Client: My target is a protein containing a polymerase nucleotidyl transferase domain. The site combines a hydrophobic patch, a loop leading into an acidic stretch, and the N-terminus.

Target: MITQKQINEVVEVIVSKFKPEKIILFGSYASGTPTEESDLDLLVIKDSDVPSRLQNREVRKVTSGLKIPIDVIVKTKNDFEKYKDIVGTIIYPANKFGRVVYESR

Starting antibody Fv: VH: QVQLVQSGAEVKKPGASVKVSCKASGYPFILSVMHWVRQAPGQGLEWMGRINIYKDRTKYAPRLQDRVTMTRDTSTSTVYMELSSLRSEDTAVYYCARFSMLPNDDYWGQGTTVTVSS VL: DVVMTQSPLSLPVTLGQPASISCKSSQSLEDDIWNNMLHWFQQRPGQSPRRLIYKGSERDSGVPDRFSGSGSGTDFTLKISRVEAEDVGVYYCMQLKYSPTTFGQGTRLEIK

This is the structural model for those sequences.
């Protein structure tokens, strides 16, 4: 099982290296259904012109040394604001039922 | 008003398969985990497995893993449990359920009676 | 598999009197984030199960305050301070920390 200390370490690494606007914990660790096989599911919101696919790759590289099973999705601030109240993407349920674990000003 | 509505009762012969559906409404289906639990007549509750809807990832009870398959259809918010090679001891009420470590997160379907008789 | 052992398996109780149900797990259910990964369920005759207590000691909304859960690690207790007629049914503990998820055998509560 992933611990709170490990969650804090992942968040701190992403914040320091990537400087996102917001990180939302979703999936089994937010919904209270974690198992030994569960990944740490994070939605990372970054205001950037860089395509989300490339940002996903960078965040995975940054966190790979932590030996924690992490599933990261990066979305732009514009996509988050556009879809956060619209059913159809992972953004909606992450926004409504996820837990904000980091937010910048 | 979360609801889990299951398909109707089934009567099967030994060796057949059964597929029970569970349609969810009133909550964010894609981020949930659905459990299946059965109860033979006069017996306790037996966990059969779970499906993580977002990951499409299953975990089955070891006693059943060779015979059970759980799937989902996100377009209809429906989970399916299929049990093959039925035996008389598979006669039970089958429940889909959502429960977690969170407060007030406890929802059960009405149950589906499956009778296996020769 | 984690074995969940309930006692007693049959519990006749006089209306208005307290009742106590024990649940012991073969492994510790303590977790850093989730505290005790154990729930208590009530199943009334002919009905689906209903959760009463989550995380060993927390009561869901709408569950009467005469129900309480206590314990930690491997030893857990469900108490009913004053049994009412509507409390008739079977009570199960369940652990969610280890796969497979496992239930206790059930405790049948009856009014004598």
């Amino acid at each position: 099982m992933i611990t709170q200390k490990q969650i804090n370490e992942v968040v701190e690494v992403i914040v320091s290296k990537f400087k996102p606007e917001k990180i939302i914990l979703f999936g089994s660790y937010a919904s209270g259904t974690p198992t030994e096989e569960s990944d740490l599911d994070l939605l990372v919101i970054k205001d950037s012109d860089v395509p989300s696919r490339l940002q996903n790759r960078e965040v995975r590289k940054v966190t790979s040394g932590l030996k924690i099973p992490i599933d990261v999705i990066v979305k732009t601030k514009n996509d988050f604001e556009k879809y956060k109240d619209i059913v159809g993407t992972i953004i909606y349920p992450a926004n409504k039922f996820g837990r904000v674990v980091y937010e910048s000003r | 008003q979360v609801q889990l509505v299951q398909s109707g009762a089934e009567v099967k012969k030994p060796g057949a398969s059964v597929k029970v559906s569970c349609k969810a409404s009133g909550y964010p289906f894609i981020l949930s985990v659905m459990h299946w639990v059965r109860q033979a007549p006069g017996q306790g509750l037996e966990w059969m497995g779970r499906i993580n809807i977002y990951k499409d990832r299953t975990k089955y009870a070891p006693r059943l893993q060779d015979r059970v398959t759980m799937t989902r259809d996100t377009s209809t918010s429906t989970v399916y449990m299929e049990l093959s090679s039925l035996r008389s001891e598979d006669t039970a009420v089958y429940y889909c359920a959502r429960f977690s470590m969170l407060p007030n997160d406890d929802y059960w379907g009405q149950g589906t009676t499956v009778t296996v008789s020769s | 598999d984690v074995v969940m052992t309930q006692s007693p398996l049959s519990l006749p109780v006089t209306l208005g009197q307290p009742a106590s149900i024990s649940c012991k797990s073969s492994q510790s259910l303590e977790d850093d984030i989730w505290n005790n990964m154990l729930h208590w369920f009530q199943q009334r005759p002919g009905q689906s199960p209903r959760r009463l207590i989550y995380k060993g000691s927390e009561r869901d909304s709408g569950v009467p305050d005469r129900f309480s859960g206590s314990g930690s690690g491997t030893d857990f207790t469900l108490k009913i301070s004053r049994v009412e007629a509507e409390d008739v049914g079977v009570y199960y503990c369940m652990q969610l920390k280890y796969s497979p998820t496992t239930f206790g055998q059930g405790t049948r509560l009856e009014i004598k």

Consultant: All structures and outcomes here are computed, not measured, with each effect resting on how a structure prediction model scores the interface. Numbering is sequential along each chain. H: and L: mark the binder's heavy and light chains, and unprefixed residues are the target's. The best design so far is the parent sequence.

Client: Round 1 puts tyrosine in place of H:Pro28, which lies against Phe97, and lysine in place of L:Met37, which touches Met1.

Consultant: Computed binding goes down sharply. No reliable pose emerges, so contacts cannot explain why.

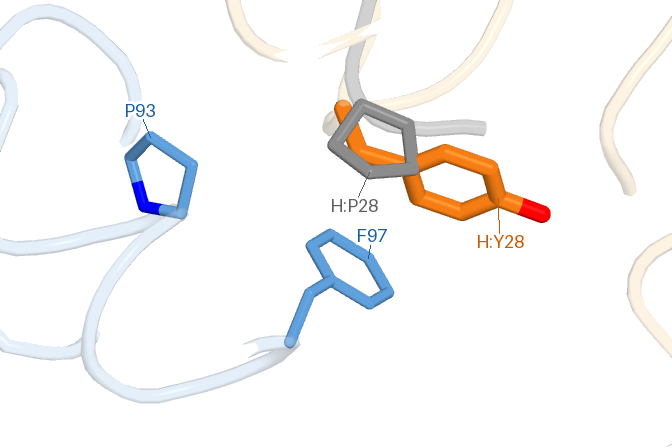
Tyrosine (orange) in place of H:Pro28 (gray), with target residues Pro93 and Phe97 (blue). Dashes in these pictures mark polar contacts in a single prediction; the discussion ignores those that don't recur across predictions.

Client: Round 2 has phenylalanine in place of H:Leu31, which contacts Phe26, Ile90 and Pro93, and histidine in place of L:Tyr98, which has no steady partner.

Consultant: Predicted binding is much stronger, and both substitutions enter the parent sequence. H:Phe31 keeps leucine's partners, adds Gly27 and Ala94, and hydrogen-bonds to Ser31 through its backbone. L:His98 grazes Glu36, to which the L:Ser99 backbone now bonds. The ring probably fills the hydrophobic patch better, though neither change is isolated.

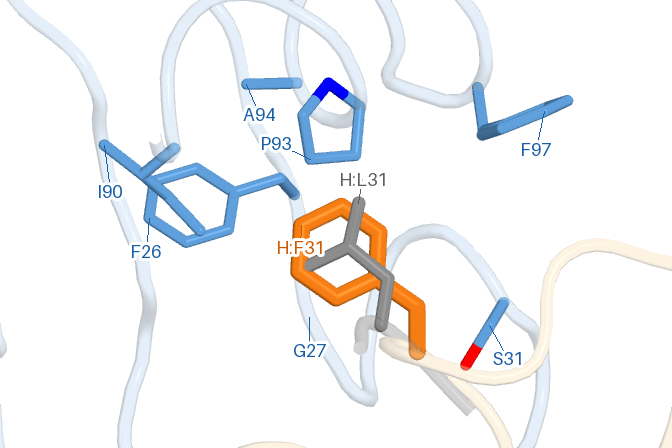
Phenylalanine in place of H:Leu31, with Phe26, Ile90, Pro93 and Ala94.

Client: Round 3 tries arginine in place of H:Pro28, beside Phe97, and methionine in place of L:Trp34, which covers Tyr29, Gly32 and Pro34.

Consultant: It is predicted to bind far more weakly. Without a dependable pose, the cause stays open.

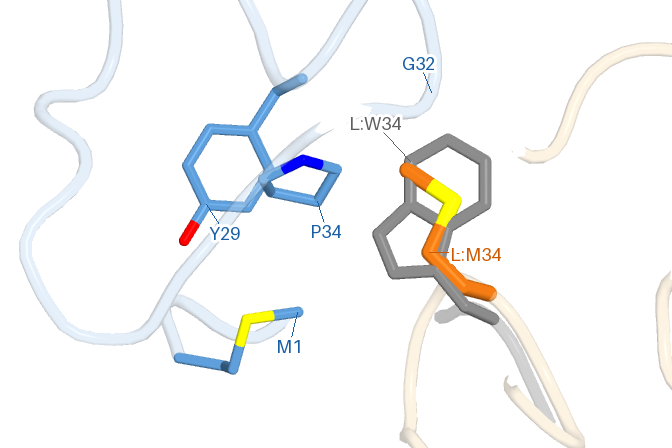
Methionine in place of L:Trp34, with Tyr29, Gly32 and Pro34.

Client: Round 4 puts glutamine in place of H:Asn52, hydrogen-bonded to Ser28, and histidine in place of L:Asp32, which touches Thr3 and bonds to Gln4's backbone.

Consultant: Predicted binding is greatly reduced. Glutamine only brushes Ser28 and Ser38, and histidine keeps just Thr3. The lost hydrogen bonds are a plausible cause.

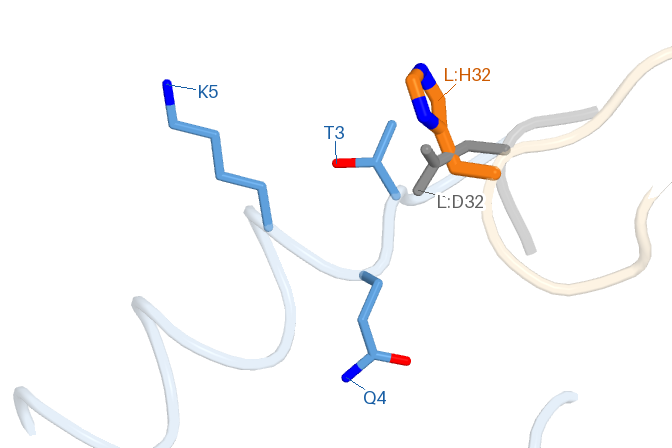
Histidine in place of L:Asp32, with Thr3 and Gln4.

Client: Round 5 has threonine in place of H:Pro28, on Phe97, and leucine in place of L:Ile33, against Thr3, Gln4 and Tyr29.

Consultant: Computed binding goes down. Threonine still meets Phe97, while leucine loses Thr3. Proline's rigidity or isoleucine's shape may matter.

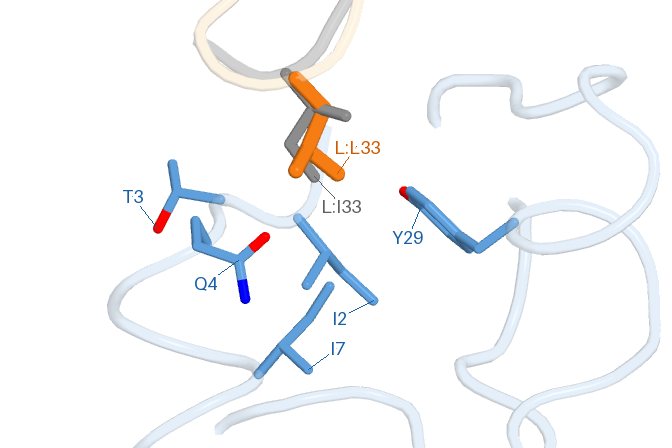
Leucine in place of L:Ile33, with Thr3, Gln4 and Tyr29.

Client: What about round 6, with tryptophan in place of H:Phe31, in the hydrophobic patch, and histidine in place of L:Asp32, at Thr3 and Gln4?

Consultant: It is far inferior by the score, and its placement is uncertain. Tryptophan may be too bulky, but the histidine also features in round 4's drop.

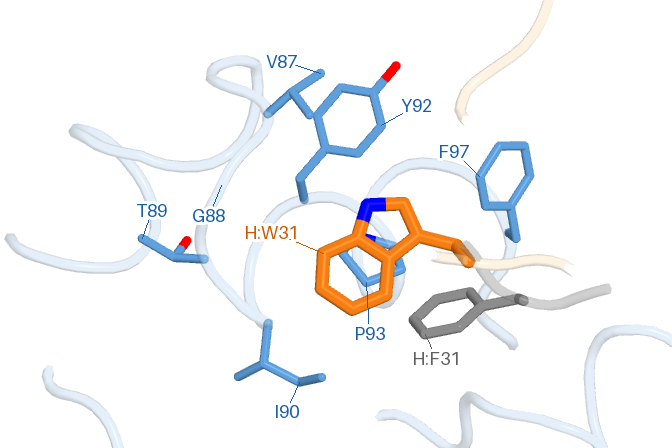
Tryptophan in place of H:Phe31, with Ile90, Pro93 and Phe97.

Client: Round 7 puts asparagine in place of H:Leu102, which rests on Ser31 and Gly32, and tyrosine back in place of L:His98, which grazes Glu36.

Consultant: Predicted binding is weaker. Asparagine bonds to Ser31's backbone, tyrosine also grazes Glu36, and H:Phe31 loses Gly27. The new bond perhaps fails to repay the lost packing.

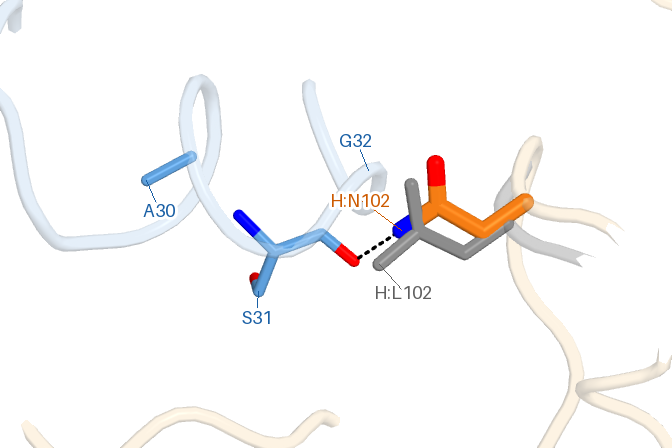
Asparagine in place of H:Leu102, with Ser31 and Gly32.

Client: Round 8 tries tyrosine in place of H:Phe99, which skims Thr33, and glutamate in place of L:Asp32, at Thr3 and Gln4.

Consultant: Computed binding goes down steeply. Both retain their contacts, and glutamate adds packing on Gln4. However, H:Phe31 loses Gly27 and its Ser31 bond, suggesting that the larger side chains shift the fit.

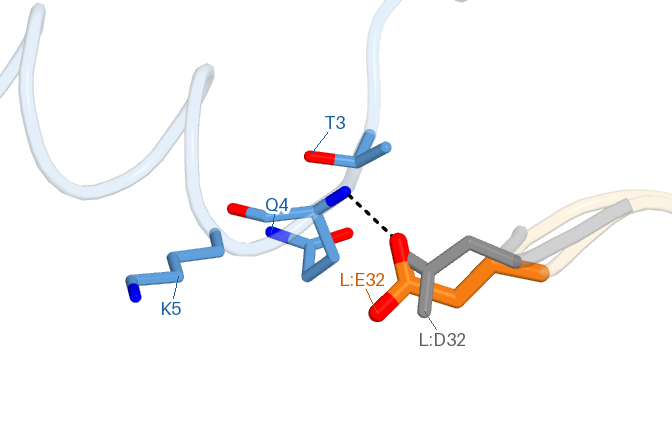
Glutamate in place of L:Asp32, with Thr3 and Gln4.

Client: Round 9 has threonine in place of H:Asp105, lightly touching Ser31, and tyrosine in place of L:Met37, against Met1.

Consultant: Predicted binding is much weaker. Threonine has no steady partner, tyrosine keeps Met1, and H:Tyr54 gains Asp41. These small differences do not explain the drop.

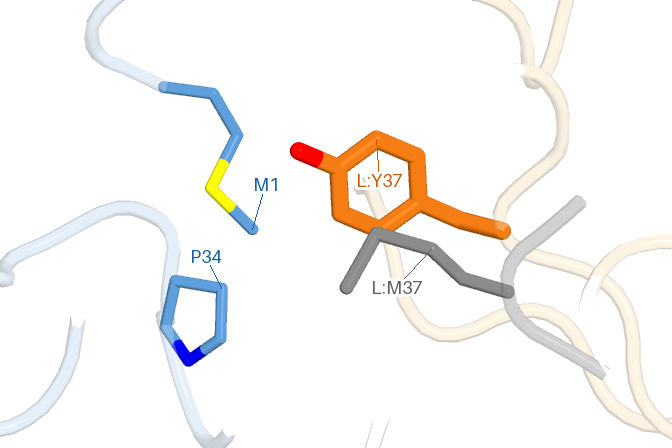
Tyrosine in place of L:Met37, with Met1 and Pro34.

Client: Round 10 pairs aspartate in place of H:Pro28, on Phe97, with tyrosine in place of L:His98, at the edge of Glu36.

Consultant: This is far inferior by the score. Both contacts persist, but H:Phe31 loses Gly27. A charge may sit poorly against the nonpolar Phe97.

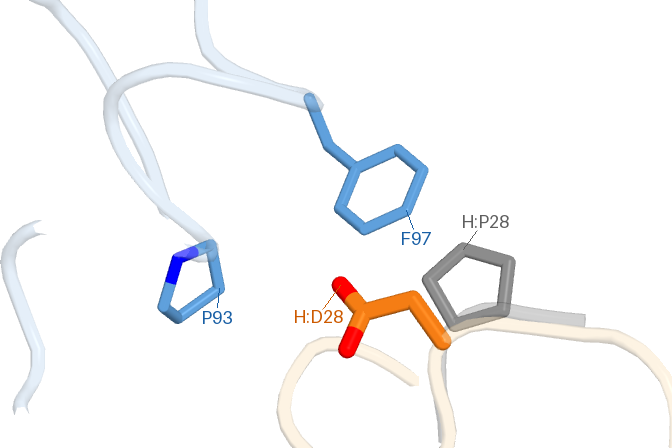
Aspartate in place of H:Pro28, with Pro93 and Phe97.

Client: Round 11 also has aspartate in place of H:Pro28, beside Phe97, plus asparagine in place of H:Met101, which meets Gly32 through packing and a backbone bond.

Consultant: Predicted binding is sharply reduced. No trustworthy pose is available to show why.

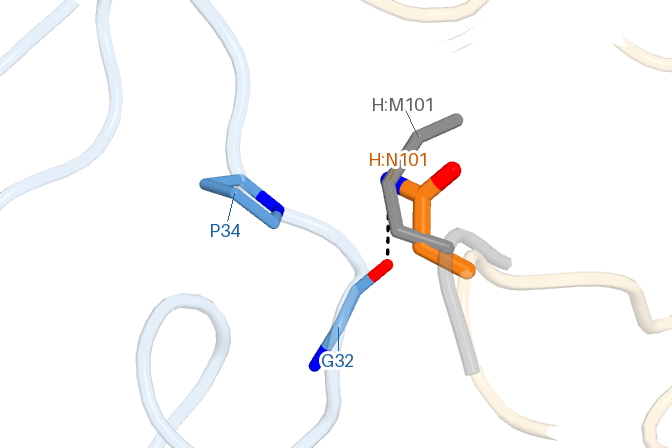
Asparagine in place of H:Met101, with Gly32 and Pro34.

Client: Round 12 puts asparagine in place of both L:Asp32, at Thr3 and Gln4, and L:Ser99, whose backbone bonds to Glu36.

Consultant: Predicted binding is essentially unchanged, so the parent sequence stays. L:Asn32 preserves aspartate's contacts, hinting that the charge is dispensable. L:Asn99 adds hydrogen bonds to Glu36 and Glu37 without net benefit, though the two substitutions could offset each other.

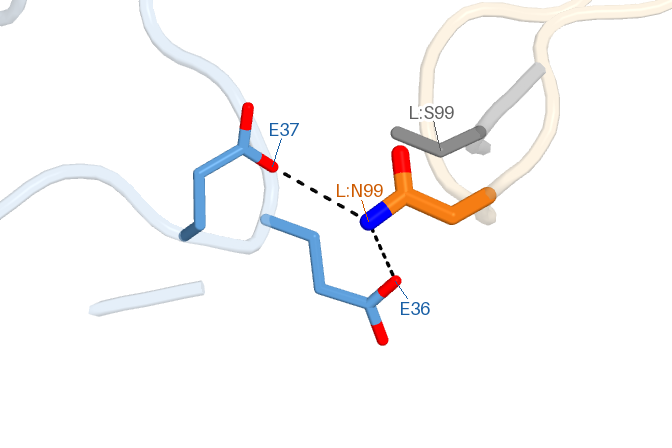
Asparagine in place of L:Ser99, with Glu36 and Glu37.

Client: Round 13 tries threonine in place of H:Ser100, against Gly32, and isoleucine in place of L:His98, which brushes Glu36.

Consultant: It is predicted to bind much more weakly. Threonine adds Thr33, but isoleucine makes no steady contact, L:Ser99 loses its Glu36 bond, and H:Phe31 loses Gly27. The binder may sit less well along the loop.

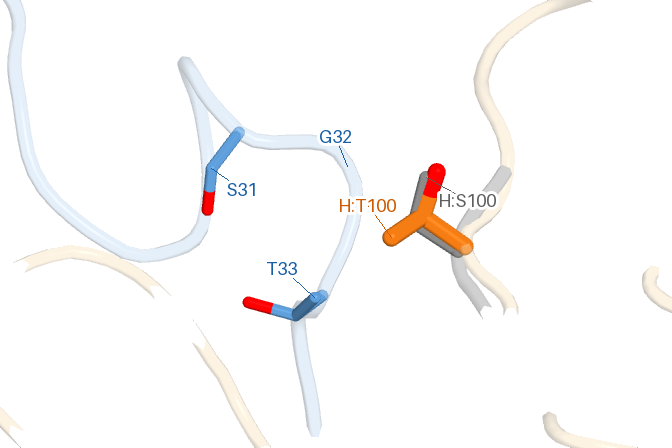
Threonine in place of H:Ser100, with Gly32 and Thr33.

Client: Round 14 has histidine in place of H:Phe31, in the hydrophobic patch, and tyrosine in place of L:Trp34, over Tyr29, Gly32 and Pro34.

Consultant: Computed binding goes down a long way. Tyrosine keeps Gly32 and Pro34 and bonds to Tyr29's backbone, while H:Lys59 gains a salt bridge to Glu37. Histidine reaches only Pro93 and Phe97, so its smaller, polar ring probably suits the patch poorly.

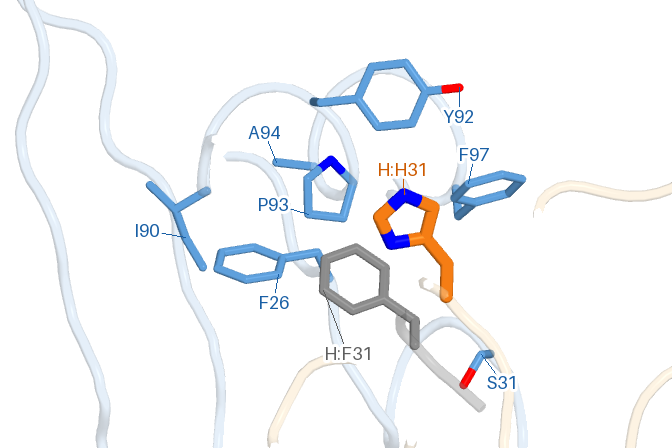
Histidine in place of H:Phe31, with Phe26, Ile90, Pro93 and Phe97.

Client: Round 15 puts isoleucine in place of H:Tyr54, against Phe26 and Ile90, and lysine in place of L:Asp32, at Thr3 and Gln4.

Consultant: Predicted binding is far weaker. Isoleucine loses Phe26, lysine merely skims Thr3, and H:Phe31 loses Ile90. Thinner packing and the missing Gln4 bond may both contribute.

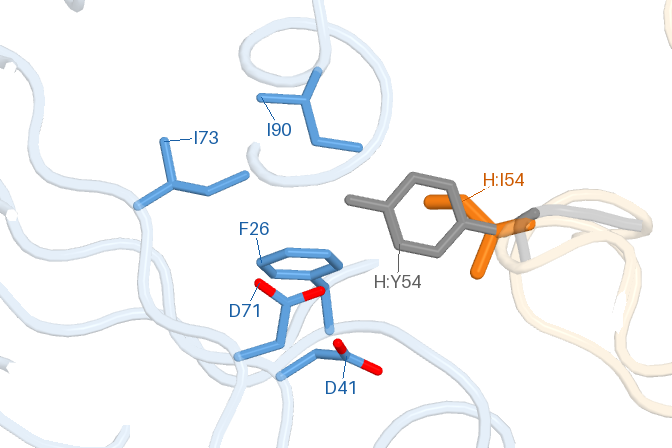
Isoleucine in place of H:Tyr54, with Phe26 and Ile90.

Client: Round 16 tries aspartate in place of H:Asn52, hydrogen-bonded to Ser28, and threonine in place of L:Ser99, backbone-bonded to Glu36.

Consultant: Predicted binding is improved, and both join the parent sequence. Aspartate only brushes Ser28 and Ser38, so the old bond appears dispensable, pointing suspicion in round 4 toward histidine or glutamine's length. Threonine keeps the backbone bond and adds a side-chain bond to Glu36, while H:Tyr54 gains Asp41 and H:Arg57 gains Glu37. The pair may seat the acidic stretch better.

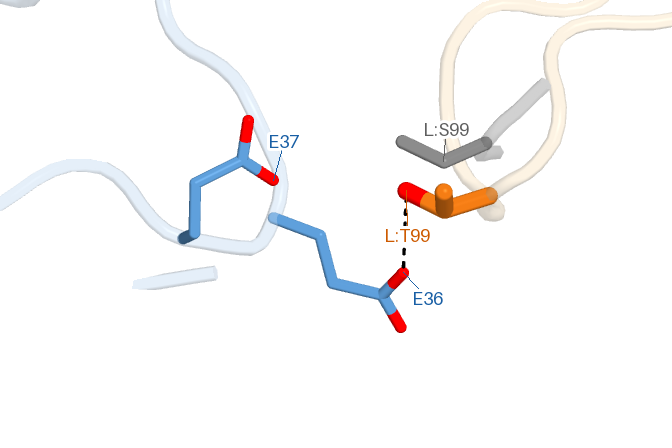
Threonine in place of L:Ser99, with Glu36 and Glu37.

Client: Round 17 has valine in place of H:Phe31, now also reaching Phe97 and Ser28 from the patch, and asparagine in place of L:Trp34, now touching only Pro34.

Consultant: Computed binding goes down heavily. Losing both rings is a plausible cause, but there is no reliable pose to confirm it.

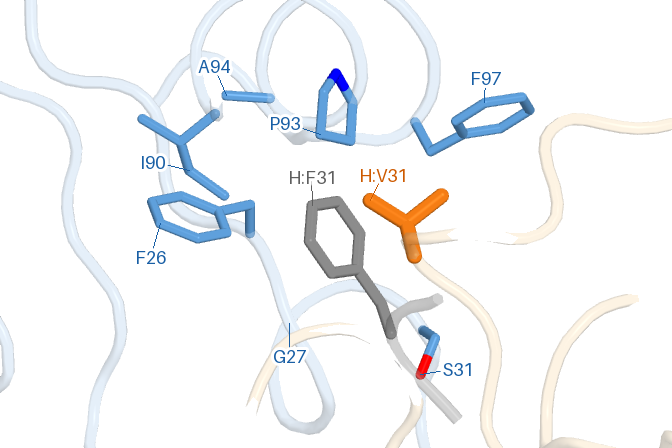
Valine in place of H:Phe31, with Phe26, Ile90 and Pro93.

Client: Which design is best overall?

Consultant: That of round 16, far superior to the start by the score and confidently modelled. It carries H:Phe31, H:Asp52, L:His98 and L:Thr99.

Its sequence: VH: QVQLVQSGAEVKKPGASVKVSCKASGYPFIFSVMHWVRQAPGQGLEWMGRIDIYKDRTKYAPRLQDRVTMTRDTSTSTVYMELSSLRSEDTAVYYCARFSMLPNDDYWGQGTTVTVSS VL: DVVMTQSPLSLPVTLGQPASISCKSSQSLEDDIWNNMLHWFQQRPGQSPRRLIYKGSERDSGVPDRFSGSGSGTDFTLKISRVEAEDVGVYYCMQLKHTPTTFGQGTRLEIK

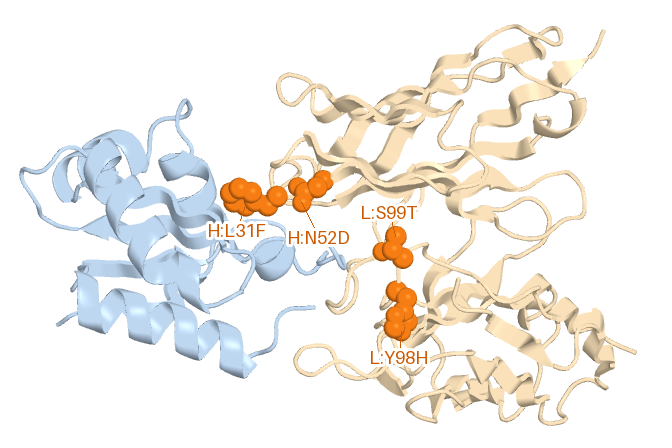
The final complex, with the target pale blue, the binder pale orange and the changed side chains as orange spheres.

Client: What does this target want from a binder?

Consultant: The predictions favor aromatic packing around Phe26 and Ile90, supplied by H:Phe31 and H:Tyr54, with H:Pro28 against Phe97. Basic side chains face the acidic stretch: H:Arg50 pairs with Glu37, H:Arg57 with Asp39, and H:Lys55 with Asp39, Asp41 and Asp71, although none is varied here. The hydroxyl of L:Thr99 suits Glu36, H:Ser100 and H:Met101 bond to Gly32's backbone, and L:Trp34 covers Pro34. At the N-terminus, the predictions favor L:Ile33 and a short hydrogen-bonding side chain such as L:Asp32.

They disfavor replacing H:Pro28 or L:Trp34, putting a larger, smaller or polar residue in place of H:Phe31, and enlarging L:Asp32. Because the substitutions come in pairs, each preference remains an inference.